# Designing a minibinder against an ATP synthase delta/epsilon domain

A lone cysteine sat in a loop at the edge of the binding site, beside strands that carried small and branched nonpolar side chains among a few polar ones. It belonged to the target, the ATP synthase F1 complex delta/epsilon subunit N-terminal domain-containing protein from Candidatus Acetothermia bacterium.

Target sequence: MFQAVELEIIACDRVVFSAEVESISTRTPEGWLGILPHHAPAAFALGDAPLRIRTAEGERSFRVKNGIVQVSPMKVAILVDEIEEEHAP

Starting binder, a helical protein of 71 residues: SLEELVKEANKAGREILEETGDNAEKAAEAIAKFEDPILAAIIALVIGKKLGKKEDKEILKDVIIKEIQQQ

Computed backbone of the complex, before any changes:
Amino acid sequence: MFQAVELEIIACDRVVFSAEVESISTRTPEGWLGILPHHAPAAFALGDAPLRIRTAEGERSFRVKNGIVQVSPMKVAILVDEIEEEHAP
Amino acid sequence: SLEELVKEANKAGREILEETGDNAEKAAEAIAKFEDPILAAIIALVIGKKLGKKEDKEILKDVIIKEIQQQ
Repeated sequence: MFQAVELEIIACDRVVFSAEVESISTRTPEGWLGILPHHAPAAFALGDAPLRIRTAEGERSFRVKNGIVQVSPMKVAILVDEIEEEHAP
Repeated sequence: SLEELVKEANKAGREILEETGDNAEKAAEAIAKFEDPILAAIIALVIGKKLGKKEDKEILKDVIIKEIQQQ
């Protein structure tokens, strides 16, 4: 059974997303990064990158511009200049 | 609350820029004095967005990543 992790996505001017998620993935300059609940504390830079999250309701996809990922044992904070959710109509 | 933190970060970012101008290295030194890593990171992004240059944004992100690695 997957454990959830608390995810907060914060833009410069607003809180974009705050909920428990099952997984988080994004691309860093060094490659794809997957974050699971047991991930050790860490920080990563993001450029122009996809951000995918999986929730109990399904997958949500975003594109971010310039950001920082902060990983802690119980929570992930993603701080971004710009973010847009990608949907199919 | 996170909304209050965002407001605090925007105020601090403006104040730092008034003191340092467009000097990203001096702004990074000012940001490094904040103890709350989420607050410091939002400030860094606020300042980086206002400066607008990729090189400045990288300087500001690097200080945040280094600060978190020390904790």

All structures and outcomes here were computed, with each verdict coming from a model's assessment of the predicted interface rather than an experiment. Each step made one or more changes to the incumbent, the best binder so far.

## Polar contacts around the strands

The first step, p.Lys49Thr, replaced a lysine that hydrogen-bonded to the backbone of target Asp81. Predicted binding was much weaker, and the lysine stayed. Threonine only grazed Asp81, and two backbone hydrogen bonds elsewhere disappeared, suggesting that this position needed a longer reach.

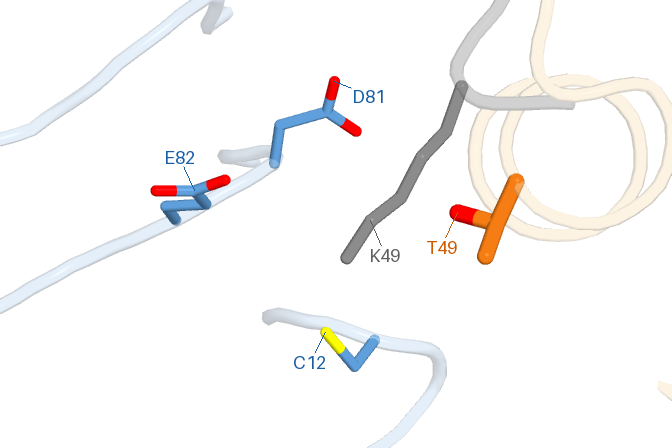
The p.Lys49Thr change, with the old side chain gray, the new one orange, and target Cys12, Asp81 and Glu82 blue. The close-ups each come from a single predicted structure, whose polar contacts are dashed; some don't hold up in repeat predictions, and the text doesn't count them.

The change p.Gln69Asn shortened a helix 4 residue that had no lasting contact with the target. Predicted affinity rose, and this design became the incumbent. Asn69 hydrogen-bonded to the backbone of target Ala43, while binder Ile68 settled against target Ala42. One methylene fewer probably placed the amide at a better distance from that backbone.

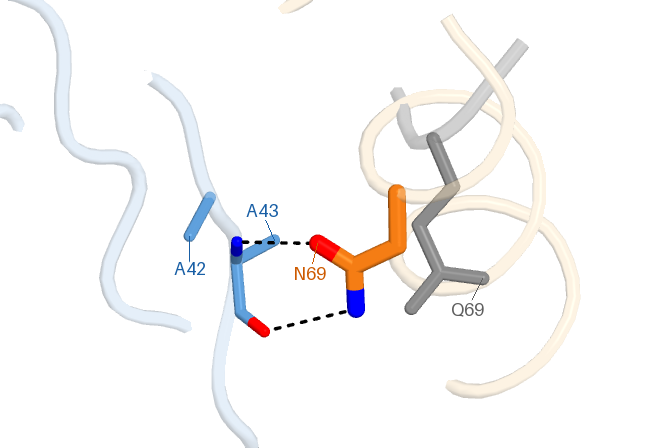
The p.Gln69Asn change beside target Ala42 and Ala43.

Next came p.Ala41Ser + p.Ile42Leu + p.Lys61Ile. The alanine had touched target Leu79, and the isoleucine target Ile10 and Leu79. The lysine had lain against target Asn66 and Ile68, hydrogen-bonding to Asn66 and the Leu46 backbone. The trio was predicted to boost binding and was carried forward.

Ser41 added a hydrogen bond to target Gln70, Leu42 kept the same partners, and Ile61 retained the packing without the hydrogen bonds. Binder Lys49 also gained a salt bridge to target Asp81. The new polar contacts may have helped, as may removing a charge from beside target Ile68, but no change was tested alone.

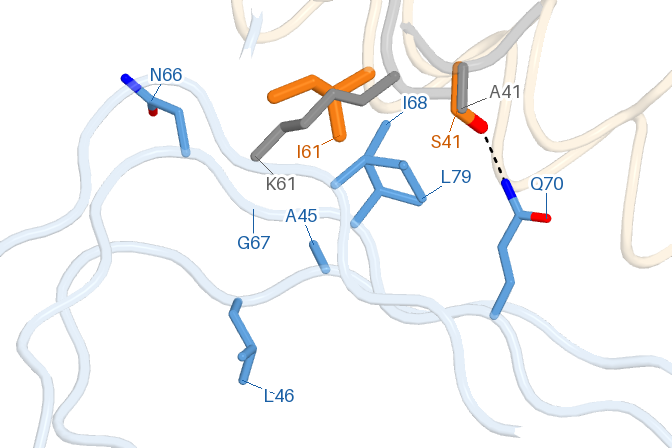
The p.Lys61Ile and p.Ala41Ser changes among target Asn66, Ile68, Gln70 and Leu79.

## The cysteine loop and its neighbors

In p.Leu2Phe + p.Glu3Asp + p.Leu42Phe, the outgoing Leu2 had rested on target Glu8, Ile10 and Val15, Glu3 on target Val15, and Leu42 on target Ile10 and Leu79. Predicted affinity fell sharply. Both rings reached the cysteine loop, but Asp3 made no lasting contact, and binder Asn10 lost its hydrogen bond to the target Cys12 backbone. The added bulk may have displaced helix 1.

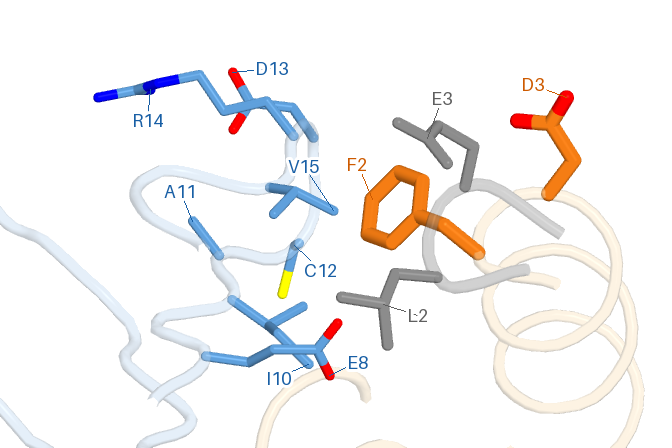
The p.Leu2Phe and p.Glu3Asp changes near target Ile10, Asp13, Arg14 and Val15.

The pair p.Asn10Asp + p.Leu45Tyr altered that Cys12-bound asparagine and a leucine lying on target Ile68, Leu79 and Val80. By the model, the result was far less likely to bind. Tyr45 formed hydrogen bonds to target Val80 and Asp81, but Asp10 gave up the Cys12 bond and sat near target Asp13. Repulsion between these acids plausibly contributed, although the tyrosine could also have been costly.

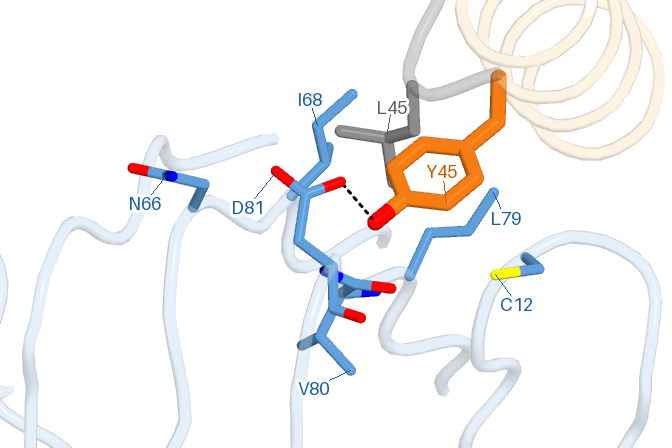
The p.Leu45Tyr change against target Ile68, Leu79, Val80 and Asp81.

## Across the face of the strands

With p.Pro37His, helix 3 lost a proline whose backbone hydrogen-bonded to target Gln70. Predicted binding weakened. Histidine preserved that bond, yet binder Lys49 lost its hydrogen bond and salt bridge to target Asp81. Proline's rigid ring may have helped position the helix.

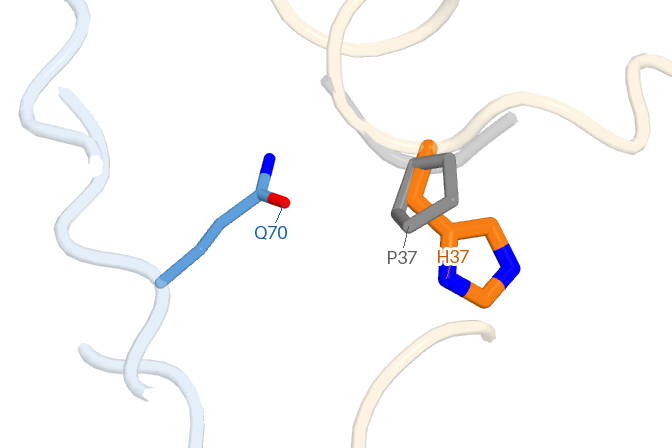
The p.Pro37His change next to target Gln70.

The step p.Pro37Asn + p.Ile38Phe + p.Ile65Tyr replaced the same proline, along with Ile38, which touched target Ala77, and Ile65, which covered target Ala43, Phe44 and Ala45. It was predicted to diminish binding greatly. Both aromatic residues found additional partners, but helix 1 lost contacts, including the bond to target Cys12. The larger side chains perhaps kept the binder from seating evenly.

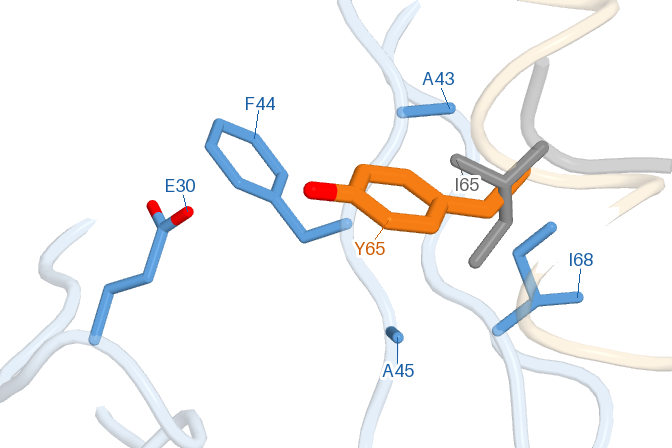
The p.Ile65Tyr change over target Ala43, Phe44, Ala45 and Ile68.

On its own, p.Leu2Ala trimmed the leucine that met target Glu8, Ile10 and Val15. Predicted affinity was essentially unchanged, and the incumbent remained. Alanine still reached target Ile10 and Val15, so the rest of the leucine appeared dispensable.

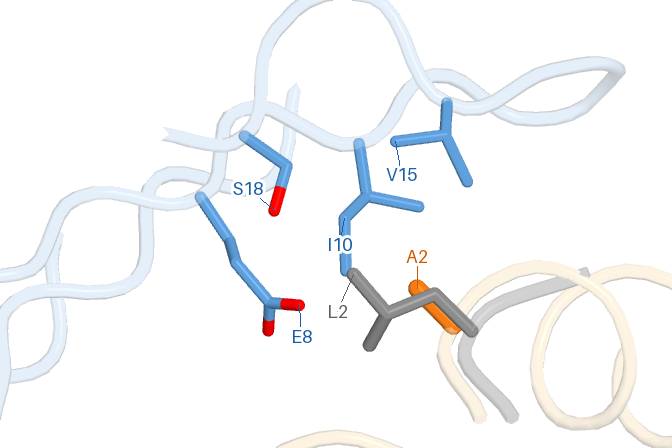
The p.Leu2Ala change facing target Glu8, Ile10 and Val15.

Another trim, p.Ile65Val, shortened the residue over target Ala43, Phe44 and Ala45. The model found this design about as likely to bind, and isoleucine was retained. Valine held all three contacts and added target Ile68, suggesting that either branched hydrocarbon suited this patch.

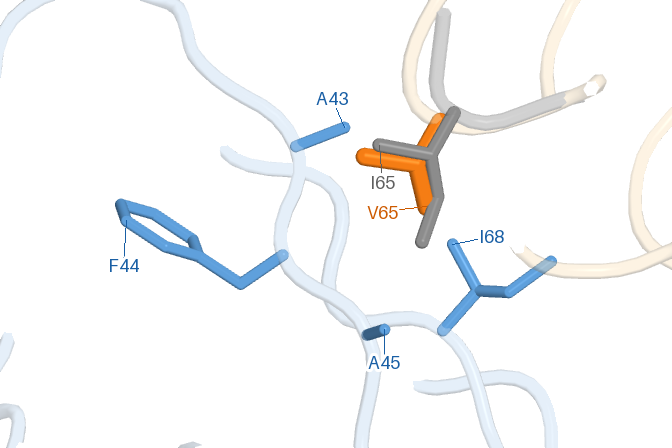
The p.Ile65Val change with target Ala43, Phe44, Ala45 and Ile68.

The combination p.Leu2Tyr + p.Asn10Gln + p.Ile38Arg changed the leucine on target Glu8, Ile10 and Val15, the asparagine bonded to target Cys12, and the isoleucine on target Ala77. Predicted binding was far weaker. Gln10 kept the backbone bond, Tyr2 hydrogen-bonded to target Glu8 and Ser18, and Arg38 formed a salt bridge with target Glu8. However, the tyrosine left target Ile10 and the arginine approached the positive target Lys75, costs that may have outweighed the new bonds.

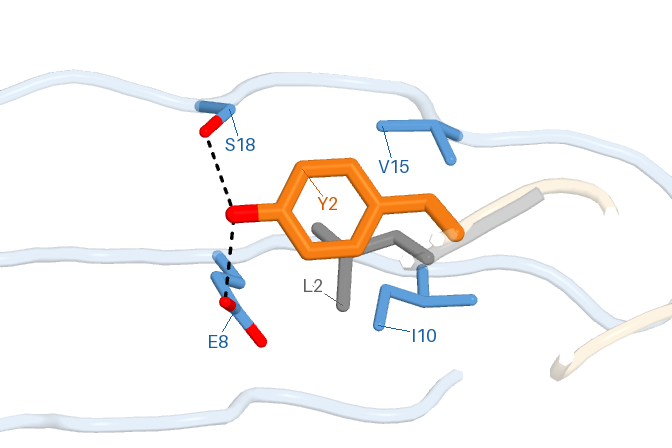
The p.Leu2Tyr change amid target Glu8, Ile10, Val15 and Ser18.

In p.Pro37Asp, an acid replaced the proline bonded to target Gln70. Predicted affinity fell. The backbone bond again survived, but binder Ser41 parted from target Leu79, and binder Lys49 lost its salt bridge. As with histidine, the likely cause was the loss of proline's constraint on the backbone.

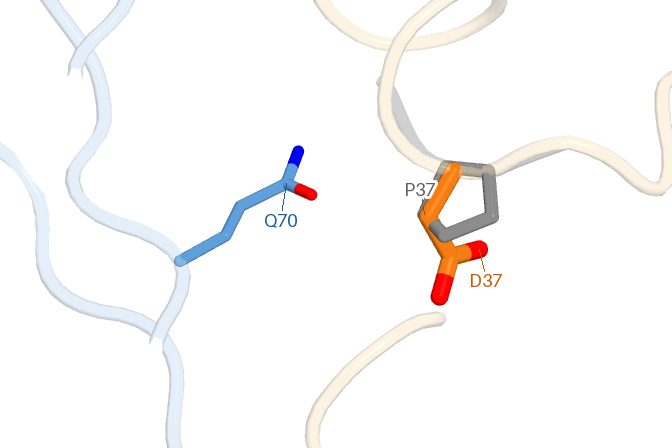
The p.Pro37Asp change alongside target Gln70.

## Loop packing and the flanks of the site

The change p.Val46Phe enlarged the residue nestled against target Cys12. This made binding much less likely, by the model. The ring found no stable partner on the target, and helix 1 lost contacts with target Glu8, Val15 and the Cys12 backbone. There was apparently too little room for it beside the cysteine.

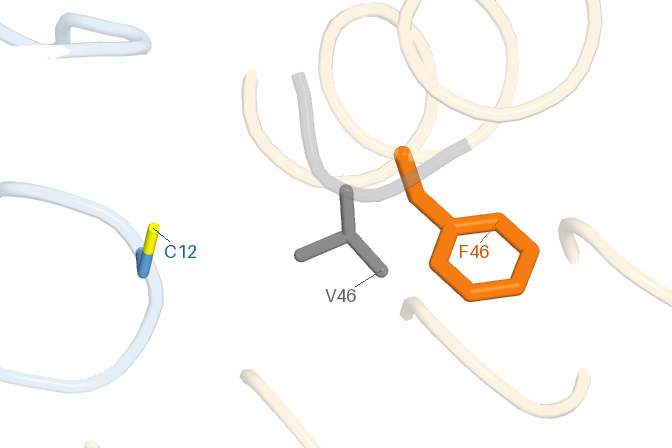
The p.Val46Phe change and target Cys12.

The step p.Ile38Glu + p.Lys57Met exchanged the isoleucine on target Ala77 and a lysine salt-bridged to target Asp81. Predicted binding was stronger, and both changes entered the incumbent. Glu38 kept the Ala77 contact and paired with target Lys75, despite lying near the like-charged target Glu8. Met57 lay against target Asn66 and Asp81, while binder Lys49 lost its salt bridge but reached target Glu82. Either the new charge pair or methionine's flexible packing could have supplied the gain.

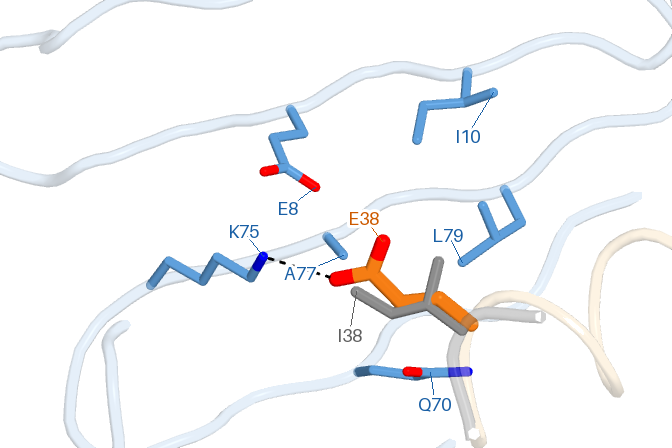
The p.Ile38Glu change among target Glu8, Lys75 and Ala77.

In p.Glu3Ala + p.Val6Gly, the outgoing glutamate had touched target Val15, and the valine target Asp13 and Arg14. The pair was predicted to diminish binding. Ala3 had no regular partner, Gly6 merely brushed target Cys12, and binder Leu2 slipped off target Glu8 and Ile10. Lost packing and glycine's tendency to loosen helices were both plausible causes.

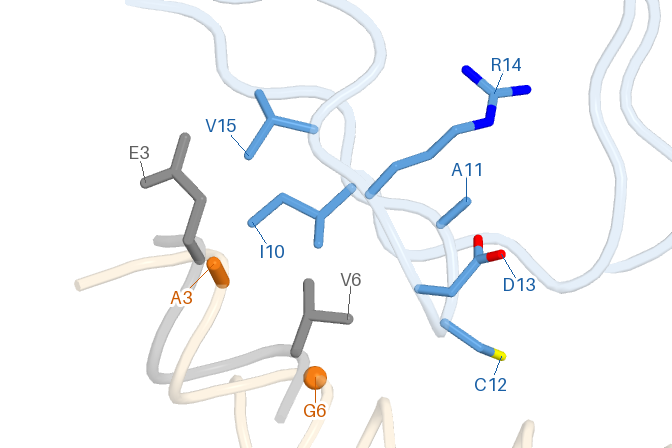
The p.Val6Gly and p.Glu3Ala changes opposite target Cys12, Asp13, Arg14 and Val15.

The set p.Leu2Phe + p.Val46Thr + p.Ile65Ala involved three target patches: Glu8, Ile10 and Val15 under the leucine, Cys12 under the valine, and Ala43 to Ala45 under the isoleucine. Predicted affinity dropped steeply. Ala65 kept its partners, but Phe2 moved toward target Asp13 and Arg14, and both Thr46 and binder Asn10 lost their hold on target Cys12. A disturbed fit at the loop seemed likely, though no single change could be blamed.

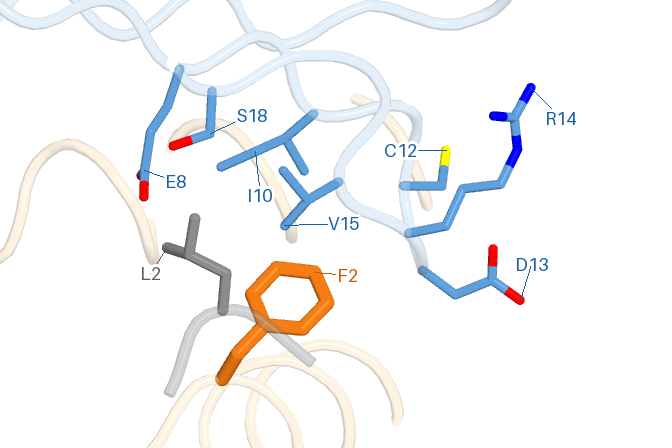
The p.Leu2Phe change near target Ile10, Asp13, Arg14 and Val15.

With p.Ile65Thr, a hydroxyl group arrived where isoleucine had covered target Ala43, Phe44 and Ala45. Much weaker predicted binding followed. Threonine touched target Ala42 and hydrogen-bonded to the Ala43 backbone, and the whole binder shifted, bringing its Glu3 near target Asp13. Because the similarly shaped valine had been tolerated in an earlier incumbent, polarity was the probable cause.

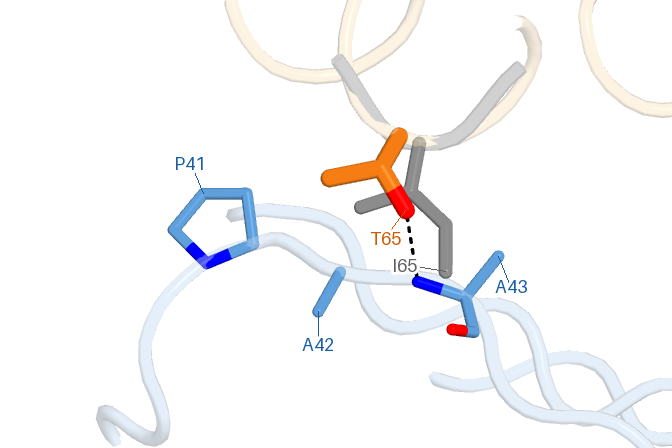
The p.Ile65Thr change by target Pro41, Ala42 and Ala43, with the old binder superimposed on the new pose.

The change p.Glu38Leu removed the acid that touched target Ala77 and paired with target Lys75 near Glu8. Predicted affinity held roughly level, so glutamate stayed. Leu38 and binder Leu42 both gained contact with target Leu79. That packing, with relief from repulsion by target Glu8, may have offset the lost salt bridge.

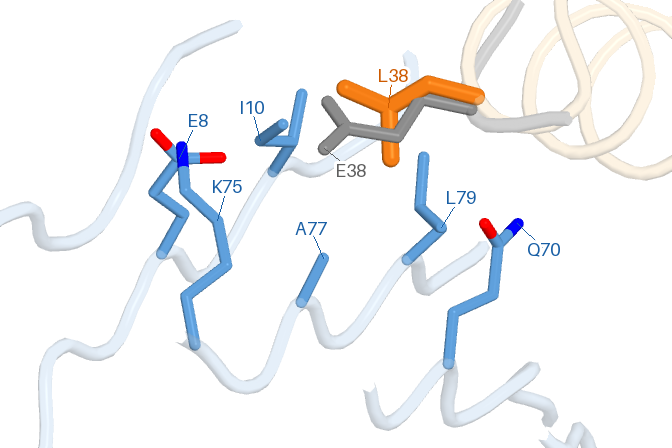
The p.Glu38Leu change with target Glu8, Lys75, Ala77 and Leu79.

## The interface as a whole

The best design carried p.Ile38Glu + p.Ala41Ser + p.Ile42Leu + p.Lys57Met + p.Lys61Ile + p.Gln69Asn. Its predicted binding was far stronger than that of the starting binder, and its interface was modelled with confidence.

Final sequence: SLEELVKEANKAGREILEETGDNAEKAAEAIAKFEDPELASLIALVIGKKLGKKEDMEILIDVIIKEINQQ

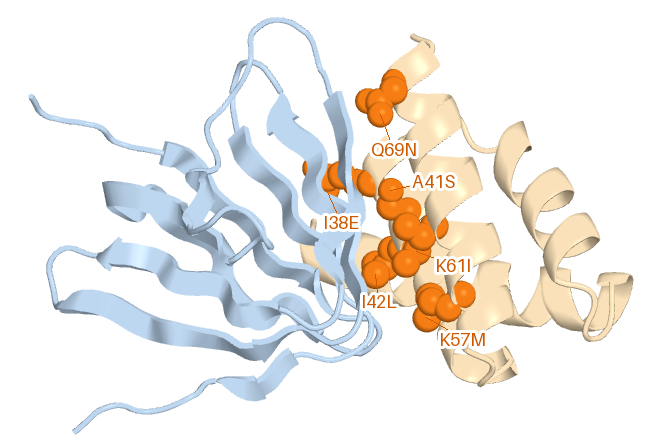
The whole final complex, with the target pale blue, the binder pale orange, and side chains that differ from the start as orange spheres.

The predictions favored an aliphatic core, with binder Leu42, Leu45, Ile61 and Ile64 covering target Ile10, Leu79 and Ile68. They also favored a compact valine at binder position 46 against target Cys12, and isoleucine or valine at 65 over target Ala43 to Ala45.

Around that core, the preferred binder had proline at 37, a long lysine at 49, and asparagines at 10 and 69 bonded to the target backbone. Its Ser41 and Met57, like Leu42 and Ile61, were supported only as parts of combinations. Position 2 accepted leucine or alanine, and position 38 glutamate or leucine.

The predictions argued against replacing binder Pro37, shortening Lys49 to threonine, or placing phenylalanine at 46 or threonine at 65. Combinations containing aromatic rings, an acid at 10 or glycine at 6 also fared poorly, often while disturbing the fit of helix 1 against the target's cysteine loop.